# Mutating a minibinder against a DUF4286 family protein

The surface that the binder covers on its target, a DUF4286 family protein from Bacteroidota, is a stretch of β-sheet bordered by loops and helices. It offers hydrophobic side chains, scattered charges and backbone groups free to form hydrogen bonds. The binder, a 94-residue minibinder, meets it mainly with its second strand and its second and third helices.

Target sequence: MILYNVTVSIDYDVHTNWLKWMKEVHVPNVLATGLFIENKIAKIHAEEEGGVSYSIQYLLKSWEDYHNYKKKFSLELQKEYHAAYGNKSVAFRTVLEILHHATT

Starting binder sequence: DKPINIRVRVKKGELSPEKRKEIEEKLEELAKLNIEKMSDEELEELIEEIAQLMAEAQRALGGDEVEVEGANLKQAERLIRFMLRYLRRLLKNQ

Modelled complex:
Amino acid sequence: MILYNVTVSIDYDVHTNWLKWMKEVHVPNVLATGLFIENKIAKIHAEEEGGVSYSIQYLLKSWEDYHNYKKKFSLELQKEYHAAYGNKSVAFRTVLEILHHATT
Amino acid sequence: DKPINIRVRVKKGELSPEKRKEIEEKLEELAKLNIEKMSDEELEELIEEIAQLMAEAQRALGGDEVEVEGANLKQAERLIRFMLRYLRRLLKNQ
Repeated sequence: MILYNVTVSIDYDVHTNWLKWMKEVHVPNVLATGLFIENKIAKIHAEEEGGVSYSIQYLLKSWEDYHNYKKKFSLELQKEYHAAYGNKSVAFRTVLEILHHATT
Repeated sequence: DKPINIRVRVKKGELSPEKRKEIEEKLEELAKLNIEKMSDEELEELIEEIAQLMAEAQRALGGDEVEVEGANLKQAERLIRFMLRYLRRLLKNQ
């Protein structure tokens, strides 16, 4: 399984509105591609001036699904994000292969 | 504003103690830079260098790619500081 992670620092004066927009608009549009099986948004508790940090996690079944996302959809969805909050946040993206998952 | 489009991929493998120390030393060097006086090209090169270090540091977690897209150069200083903080935390928690 593949974890597509977006790490964001969003301006603190808009972070509540950003989180609402993420949950109600952007994440639904990403999931509507049909390539992702789940999303999680986690707050990163760190000392930070002027911003609030989050991890936006998207889970895919395979590298093929990730490559299809990058080929077909990612530019459009990144443009959506940039138009809404690009000037009020900084972000970087990491892609990870999940090697072990255990539950209790 | 000009978007930043940087993708870095590294060879799979483990993070050796020697490579970790090398990354830590480079991180300390980069943290001392006066990025406020850098040109756009110097800022892009610095972001790519930091992305390279992050990708190398993440190999122990199964990751081999870091992508920076959609950010603009007016935010480059904030992005650099954010990435350096992330890299520092990544190294400390391993």

All structures and binding outcomes described here are computational predictions rather than measurements. Each step mutates the current lead, the best design so far. Residues belong to the binder unless assigned to the target.

## Step 1: Arg7Trp+Met54Tyr

Arg7, in the first strand, grazes target Lys70, while Met54, in the second helix, rests on target Phe92. From what the model says, Arg7Trp+Met54Tyr likely has no effect on binding, and the starting design remains the lead. Trp7 finds no stable partner, but Tyr54 covers target Phe92 and Thr94, suggesting that this position has room for a ring.

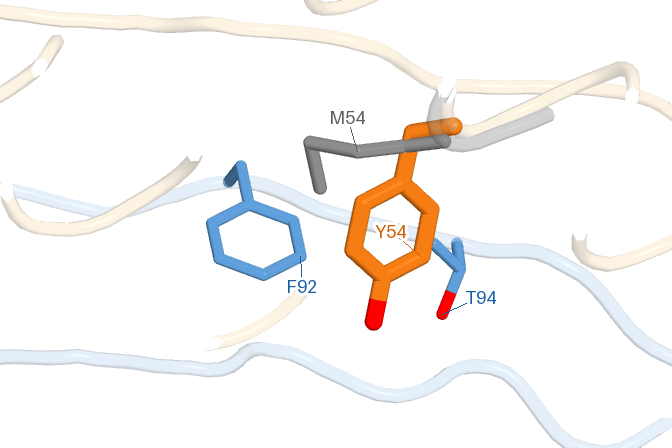
Met54Tyr beside target Phe92 and Thr94, with the old side chain gray, the new one orange and target residues blue. Dashes in these pictures mark polar contacts in a single prediction; the text counts only contacts that most of the models share.

## Step 2: Met54Ser+Gln58Ser+Gln75His

Met54 and Gln58 lie against target Phe92 and Thr94, respectively. Gln75, in the third helix, hydrogen-bonds to the target backbone at Gly86, Asn87 and Ser89. Met54Ser+Gln58Ser+Gln75His is expected to weaken binding greatly. Neither serine holds a contact, and His75 only brushes the surface. Lost packing probably contributes, though the mutations cannot be separated.

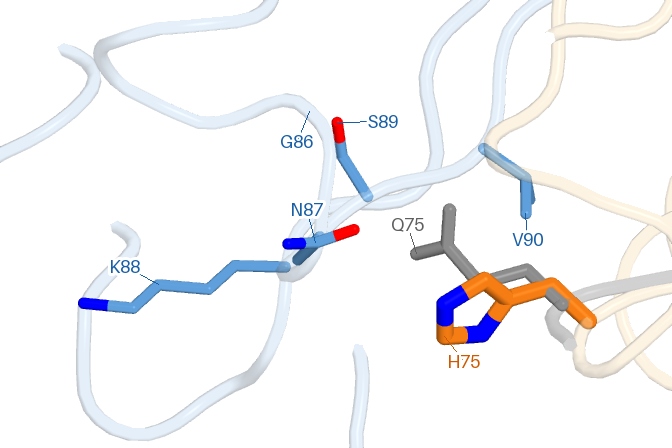
Gln75His beside target residues Gly86 to Val90.

## Step 3: Arg7Tyr+Tyr86Leu

Arg7 is peripheral, whereas Tyr86, in the third helix, leans on target Phe92. Once Arg7Tyr+Tyr86Leu is adopted, the binder is predicted to bind far more loosely. Tyr7 has no lasting contact, Leu86 meets target Thr7 and Phe92, and Asn72 loses its hydrogen bond to target Asn87. Leucine may replace an aromatic ring poorly, but the contacts hardly explain so large a loss.

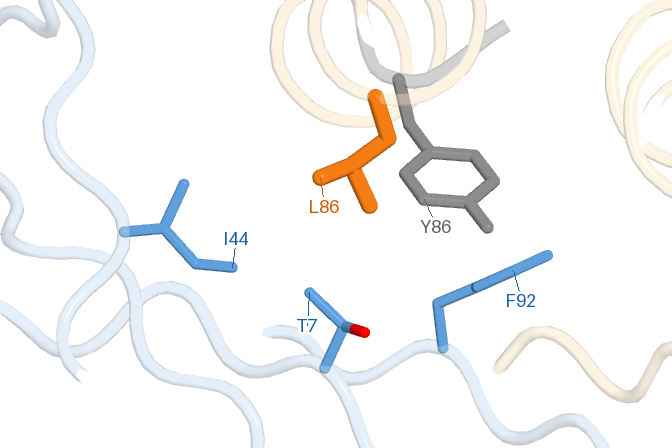
Tyr86Leu beside target Thr7, Ile44 and Phe92.

## Step 4: Asp64Glu+Asn72Glu

Asp64, in the second strand, skims target Val95, and the loop residue Asn72 hydrogen-bonds to target Asn87. With Asp64Glu+Asn72Glu, predicted binding goes up, making this the current lead. Glu64 reaches target Trp63, despite the like charge of target Glu97 nearby, and both Glu64 and Glu65 form backbone hydrogen bonds with target Val95. Glu72 grazes target His82. Better strand pairing is a possible cause, but either mutation could be responsible.

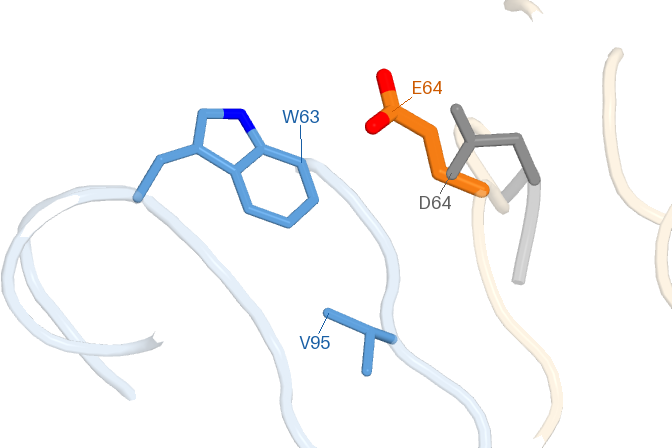
Asp64Glu beside target Trp63 and Val95.

## Step 5: Glu65Ile+Val66Ser+Gly70Gln

Along the second strand, Glu65 hydrogen-bonds to target Tyr66 and Val95, Val66 brushes target Arg93 and Thr94, and Gly70 skims target His82. If Glu65Ile+Val66Ser+Gly70Gln is engineered in, the target is expected to find the binder a far looser partner. The complex cannot be modelled with confidence, so disruption of the pairing strand is only a conjecture.

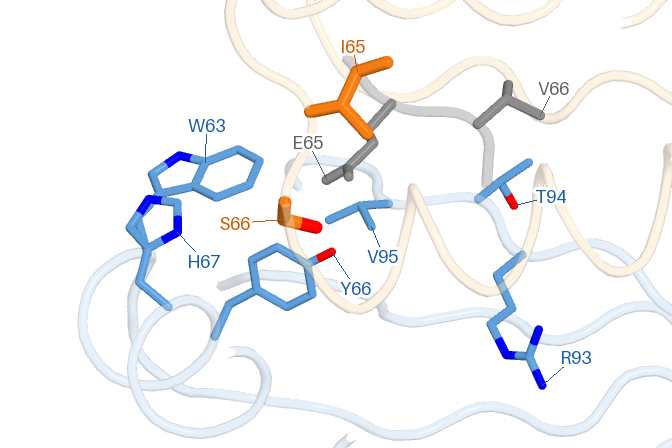
Glu65Ile+Val66Ser laid onto the earlier design's pose, beside target Trp63, Tyr66, His67 and Arg93 to Val95.

## Step 6: Gln58Leu+Leu61Tyr+Val68Trp

Gln58 sits on target Thr94. Leu61, in a loop, lightly touches target Leu96, Glu97 and Leu99, while the strand residue Val68 grazes target Ala91 and Phe92. Following Gln58Leu+Leu61Tyr+Val68Trp, the target is predicted to be bound far worse than by the current lead. Leu58 stays on target Thr94, but neither ring packs firmly, so the added bulk may fit poorly.

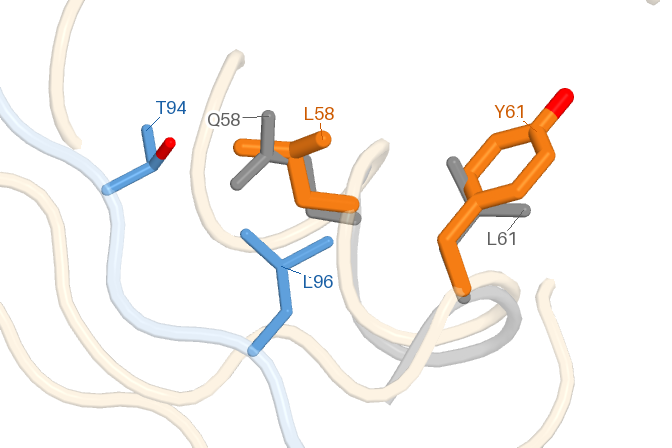
Gln58Leu+Leu61Tyr beside target Thr94 and Leu96.

## Step 7: Gln75Thr+Arg78Ile

Gln75 bonds to the target backbone, while its helical neighbour Arg78 hydrogen-bonds to target Ser9 and forms a salt bridge with target Asp11. According to the model, Gln75Thr+Arg78Ile likely diminishes binding sharply. Both new side chains keep only their packing against target Val90. Short, β-branched residues probably cannot reach the polar partners, and they also suit helices less well.

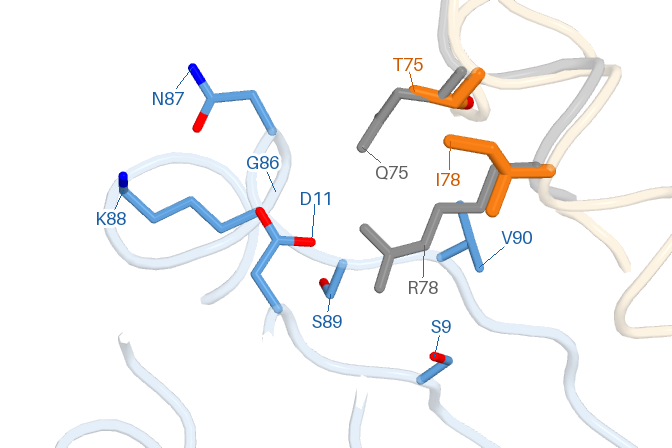
Gln75Thr+Arg78Ile beside target Ser9, Asp11 and Gly86 to Val90.

## Step 8: Ala60Ser+Leu73Ile

The loop residue Ala60 just reaches target Leu99, and Leu73, in the third helix, has no persistent target contact. Ala60Ser+Leu73Ile is expected to improve binding, and the variant becomes the current lead. Neither position gains a contact, although Gln75 regains a hydrogen bond to the backbone of target Asn87. Any benefit appears indirect, and its source is unclear.

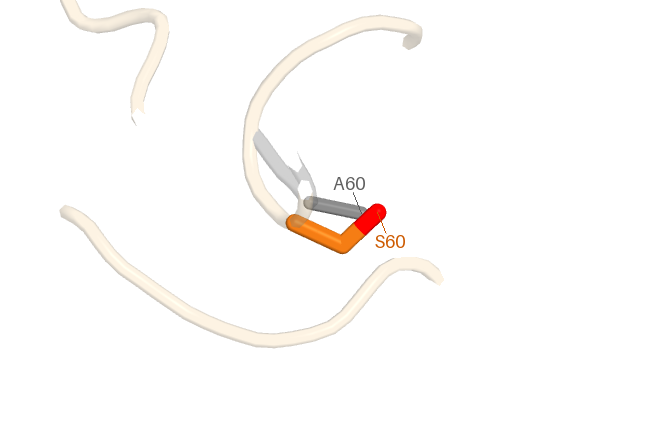
Ala60Ser, with no target residue close enough to be drawn.

## Step 9: Gln75Ala+Arg85Leu

Gln75 bonds to the backbone of target Asn87 and Ser89, and Arg85, further along the helix, forms a salt bridge with target Glu48. With Gln75Ala+Arg85Leu in place, the binder is predicted to hold the target more loosely. Ala75 merely grazes target Val90, and Leu85 target Ala46 and Glu47. Neither side chain can make polar bonds, which plausibly accounts for the decline.

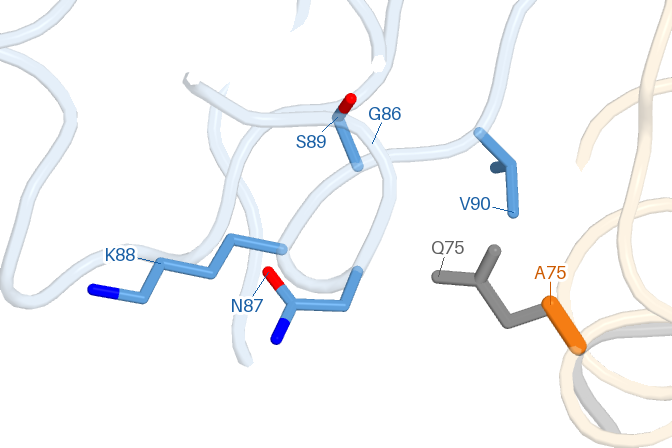
Gln75Ala beside target residues Gly86 to Val90.

## Step 10: Glu64Thr+Glu67Tyr

Glu64 engages target Trp63 and Val95, while Glu67 forms a salt bridge with target Lys70 and pairs with the backbone of target Arg93. With Glu64Thr+Glu67Tyr, computed binding goes down. Thr64 keeps only faint contacts. Tyr67 retains the backbone pairing, lies against target Tyr4, Arg93 and Val95, and hydrogen-bonds to target Tyr66 and Lys70. These additions apparently fail to offset the losses, which include the salt bridge.

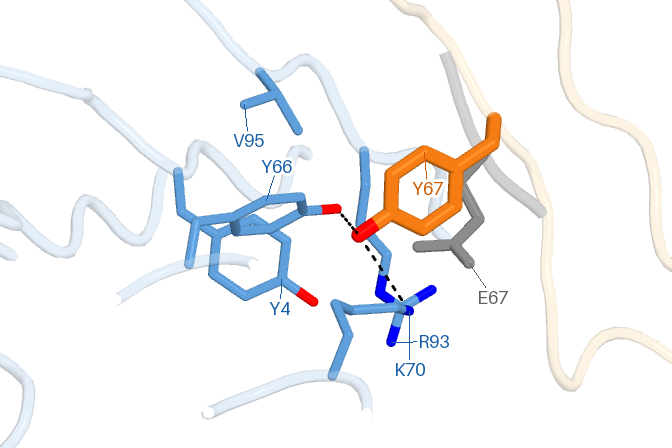
Glu67Tyr beside target Tyr4, Tyr66, Lys70, Arg93 and Val95.

## Step 11: Glu69Gln+Phe82Gln

The strand residue Glu69 bonds to target Lys70 and Gln78. Phe82, in the third helix, nestles among target Thr7, Val8, Ser9, Ser53, Val90 and Phe92. If Glu69Gln+Phe82Gln is introduced, the target is expected to find the binder a looser partner. Gln69 keeps target Gln78 but loses the salt bridge. Gln82 bonds to the backbone of target Thr7 yet packs only against target Phe92, so lost hydrophobic burial is a likely contributor.

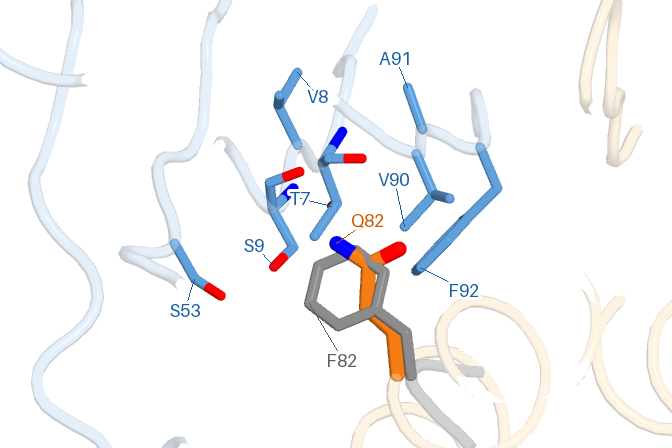
Phe82Gln beside target Thr7 to Ser9, Ser53 and Val90 to Phe92.

## Step 12: Gly62Tyr+Glu65Tyr

The loop residue Gly62 pairs with the backbone of target Glu97, and Glu65 bonds to target Tyr66 and Val95. Following Gly62Tyr+Glu65Tyr, the target is predicted to be bound much less well than by the current lead. Tyr65 rests on target Tyr66 and Val95, but the backbone bonds from positions 62, 64 and 65 vanish. The rings may prevent the close approach that pairing requires.

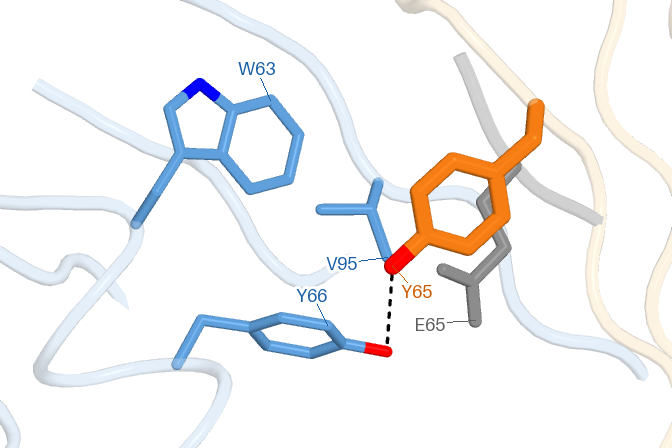
Glu65Tyr beside target Trp63, Tyr66 and Val95.

## Step 13: Gln58Met+Leu61Met+Glu69Ala

Gln58 contacts target Thr94, Leu61 skims the target around Leu96, and Glu69 bonds to target Lys70 and Gln78. From what the model says, Gln58Met+Leu61Met+Glu69Ala likely enhances binding, and it becomes the current lead. Met58 spans target Thr94 and Leu96, while Met61 and Ala69 make only light contact. Flexible methionine may extend the hydrophobic coverage, although no mutation is isolated. The Glu69 salt bridge appears dispensable, which points toward Phe82Gln as the liability in step 11.

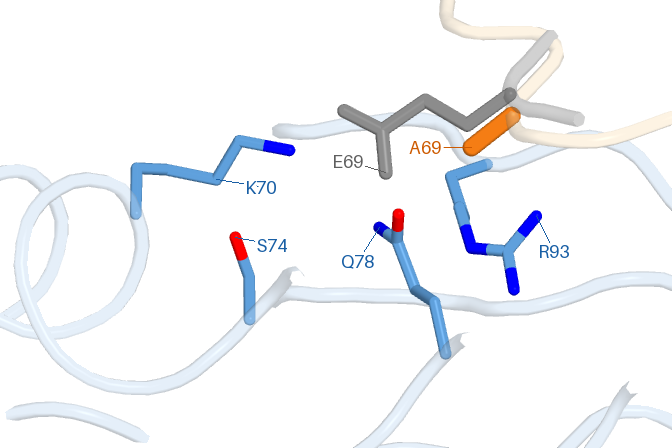
Glu69Ala beside target Lys70, Ser74, Gln78 and Arg93.

## Step 14: Glu64Asn+Gln75Lys

Glu64 meets target Trp63 and Val95, and Gln75 bonds to target Asn87 and Ser89. Carrying Glu64Asn+Gln75Lys, the binder is predicted to bind about as before, so the lead is unchanged. Lys75 bonds to the backbone of target Asn87 and covers target Val90, apparently standing in for glutamine. Asn64 loses its firm contacts, which cautions against crediting those contacts for step 4.

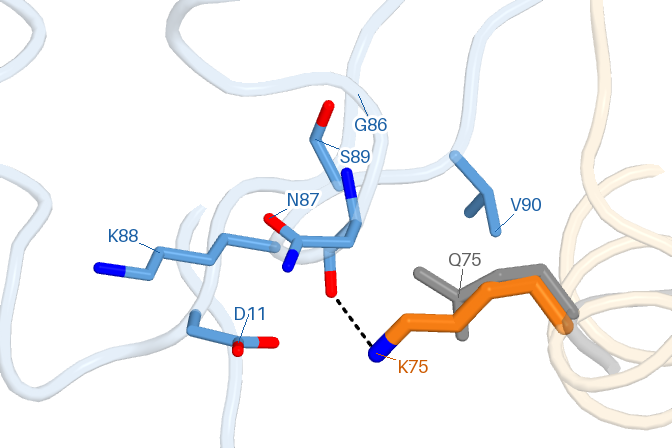
Gln75Lys beside target Asp11 and Gly86 to Val90.

## Step 15: Glu64Gln+Glu67Ile+Arg78Val

Glu64 lies near the like-charged target Glu97, while Glu67 and Arg78 form salt bridges with target Lys70 and Asp11, respectively. With Glu64Gln+Glu67Ile+Arg78Val, modelled binding falls steeply. Gln64 now hydrogen-bonds to target Glu97, and Ile67 and Val78 still pack against the sheet. However, both salt bridges and the bonds to target Ser9 are gone, which probably outweighs any relief of repulsion.

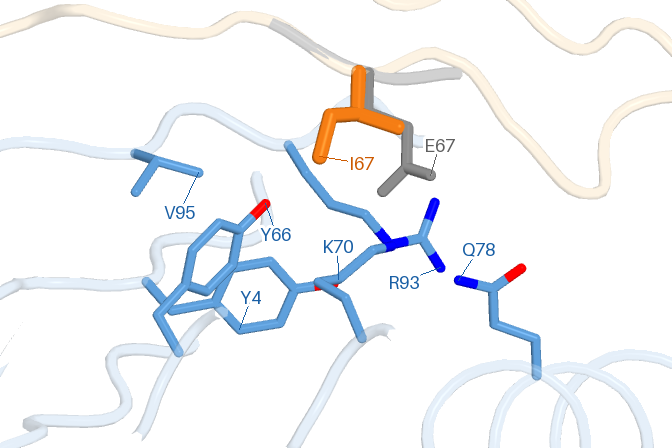
Glu67Ile beside target Tyr4, Tyr66, Lys70, Gln78, Arg93 and Val95.

## Step 16: Ala69Tyr+Arg78Lys+Arg89Lys

Ala69 grazes target Gln78 and Arg93, Arg78 holds target Ser9 and Asp11, and Arg89, late in the third helix, brushes target Ile44 and Ala46. If Ala69Tyr+Arg78Lys+Arg89Lys is built in, the binder is expected to make a looser partner. Tyr69 lies on target Leu75, Gln78 and Lys79, and Lys89 stays peripheral. Lys78 keeps the salt bridge but loses target Ser9, suggesting that charge alone may not replace arginine's hydrogen bonding.

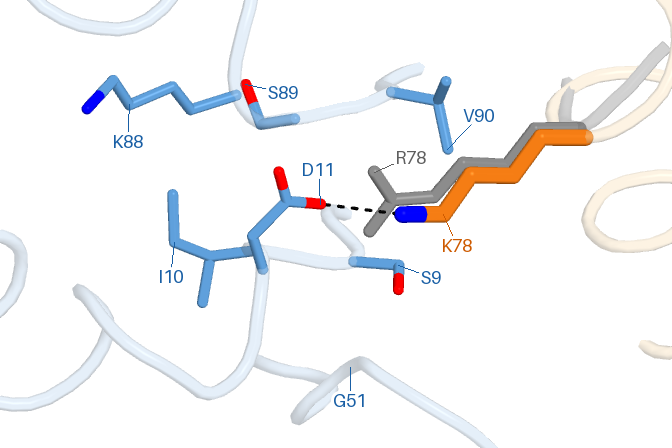
Arg78Lys beside target Ser9 to Asp11, Gly51 and Lys88 to Val90.

## Step 17: Lys12Tyr+Gln75Trp

The loop residue Lys12 forms a salt bridge with target Glu97, and Gln75 bonds to target Asn87 and Ser89. Following Lys12Tyr+Gln75Trp, the target is predicted to be bound far worse than by the current lead. Tyr12 instead touches target Leu99, Trp75 engages only target Asn87, and Arg78 loses a hydrogen bond to target Ser9. Both the missing charge and the bulky indole may contribute.

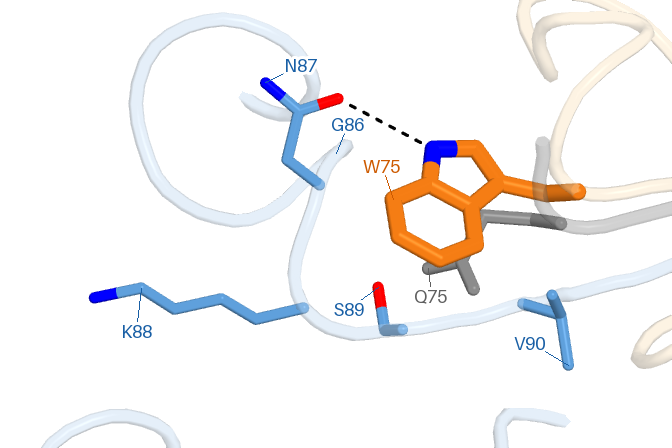
Gln75Trp beside target residues Gly86 to Val90.

## Step 18: Met54Ile+Ser60Ala+Gln75Asn

Met54 rests on target Phe92, Ser60 skims target Leu99, and Gln75 bonds to the target backbone. By the model's account, Met54Ile+Ser60Ala+Gln75Asn likely has no effect on binding, and the lead stands. Ile54 preserves the packing, while the shorter Asn75 makes only glancing contacts. The hydrogen bonds of Gln75 therefore seem not to be essential.

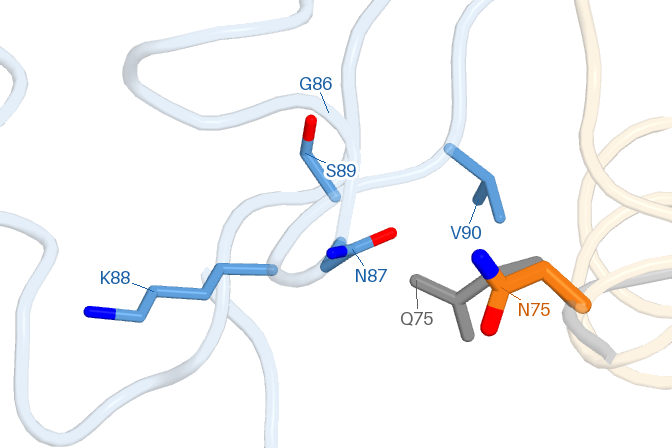
Gln75Asn beside target residues Gly86 to Val90.

## The resulting design and what the target favors

The best design comes from step 13 and carries Gln58Met+Ala60Ser+Leu61Met+Asp64Glu+Glu69Ala+Asn72Glu+Leu73Ile. It is predicted to bind far better than the starting design, and its interface is modelled with confidence.

Final binder sequence: DKPINIRVRVKKGELSPEKRKEIEEKLEELAKLNIEKMSDEELEELIEEIAQLMAEAMRSMGGEEVEVAGAEIKQAERLIRFMLRYLRRLLKNQ

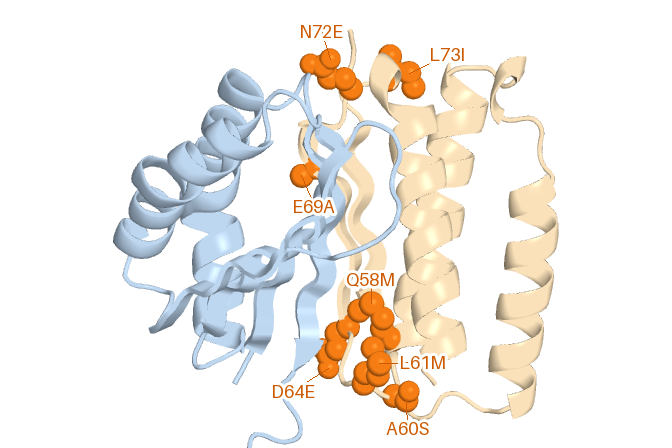
The whole final complex, with the target pale blue, the binder pale orange and side chains that differ from the start as orange spheres.

Because every step combines mutations, preferences at single positions remain inferences. The predictions favor hydrophobic cover for target Val90 and Phe92, supplied by Leu79, Met83, the aromatic Phe82 and Tyr86, and methionine, isoleucine or tyrosine at position 54. Met58 extends that cover to target Leu96.

They also favor backbone pairing with target Arg93, Val95 and Glu97, through Gly62 and glutamates at positions 64, 65 and 67. Around it lie complementary charges: Lys12 for target Glu97, Glu67 for target Lys70, Arg85 for target Glu48, and Arg78 for target Asp11, with hydrogen bonds to target Ser9. Position 75 accepts the polar glutamine, lysine or asparagine, and alanine suffices at position 69.

The predictions argue against crowding the pairing strand and its preceding loop with aromatic rings, shrinking the side chains that cover target Phe92, and replacing Arg78, even when the substitute keeps its charge.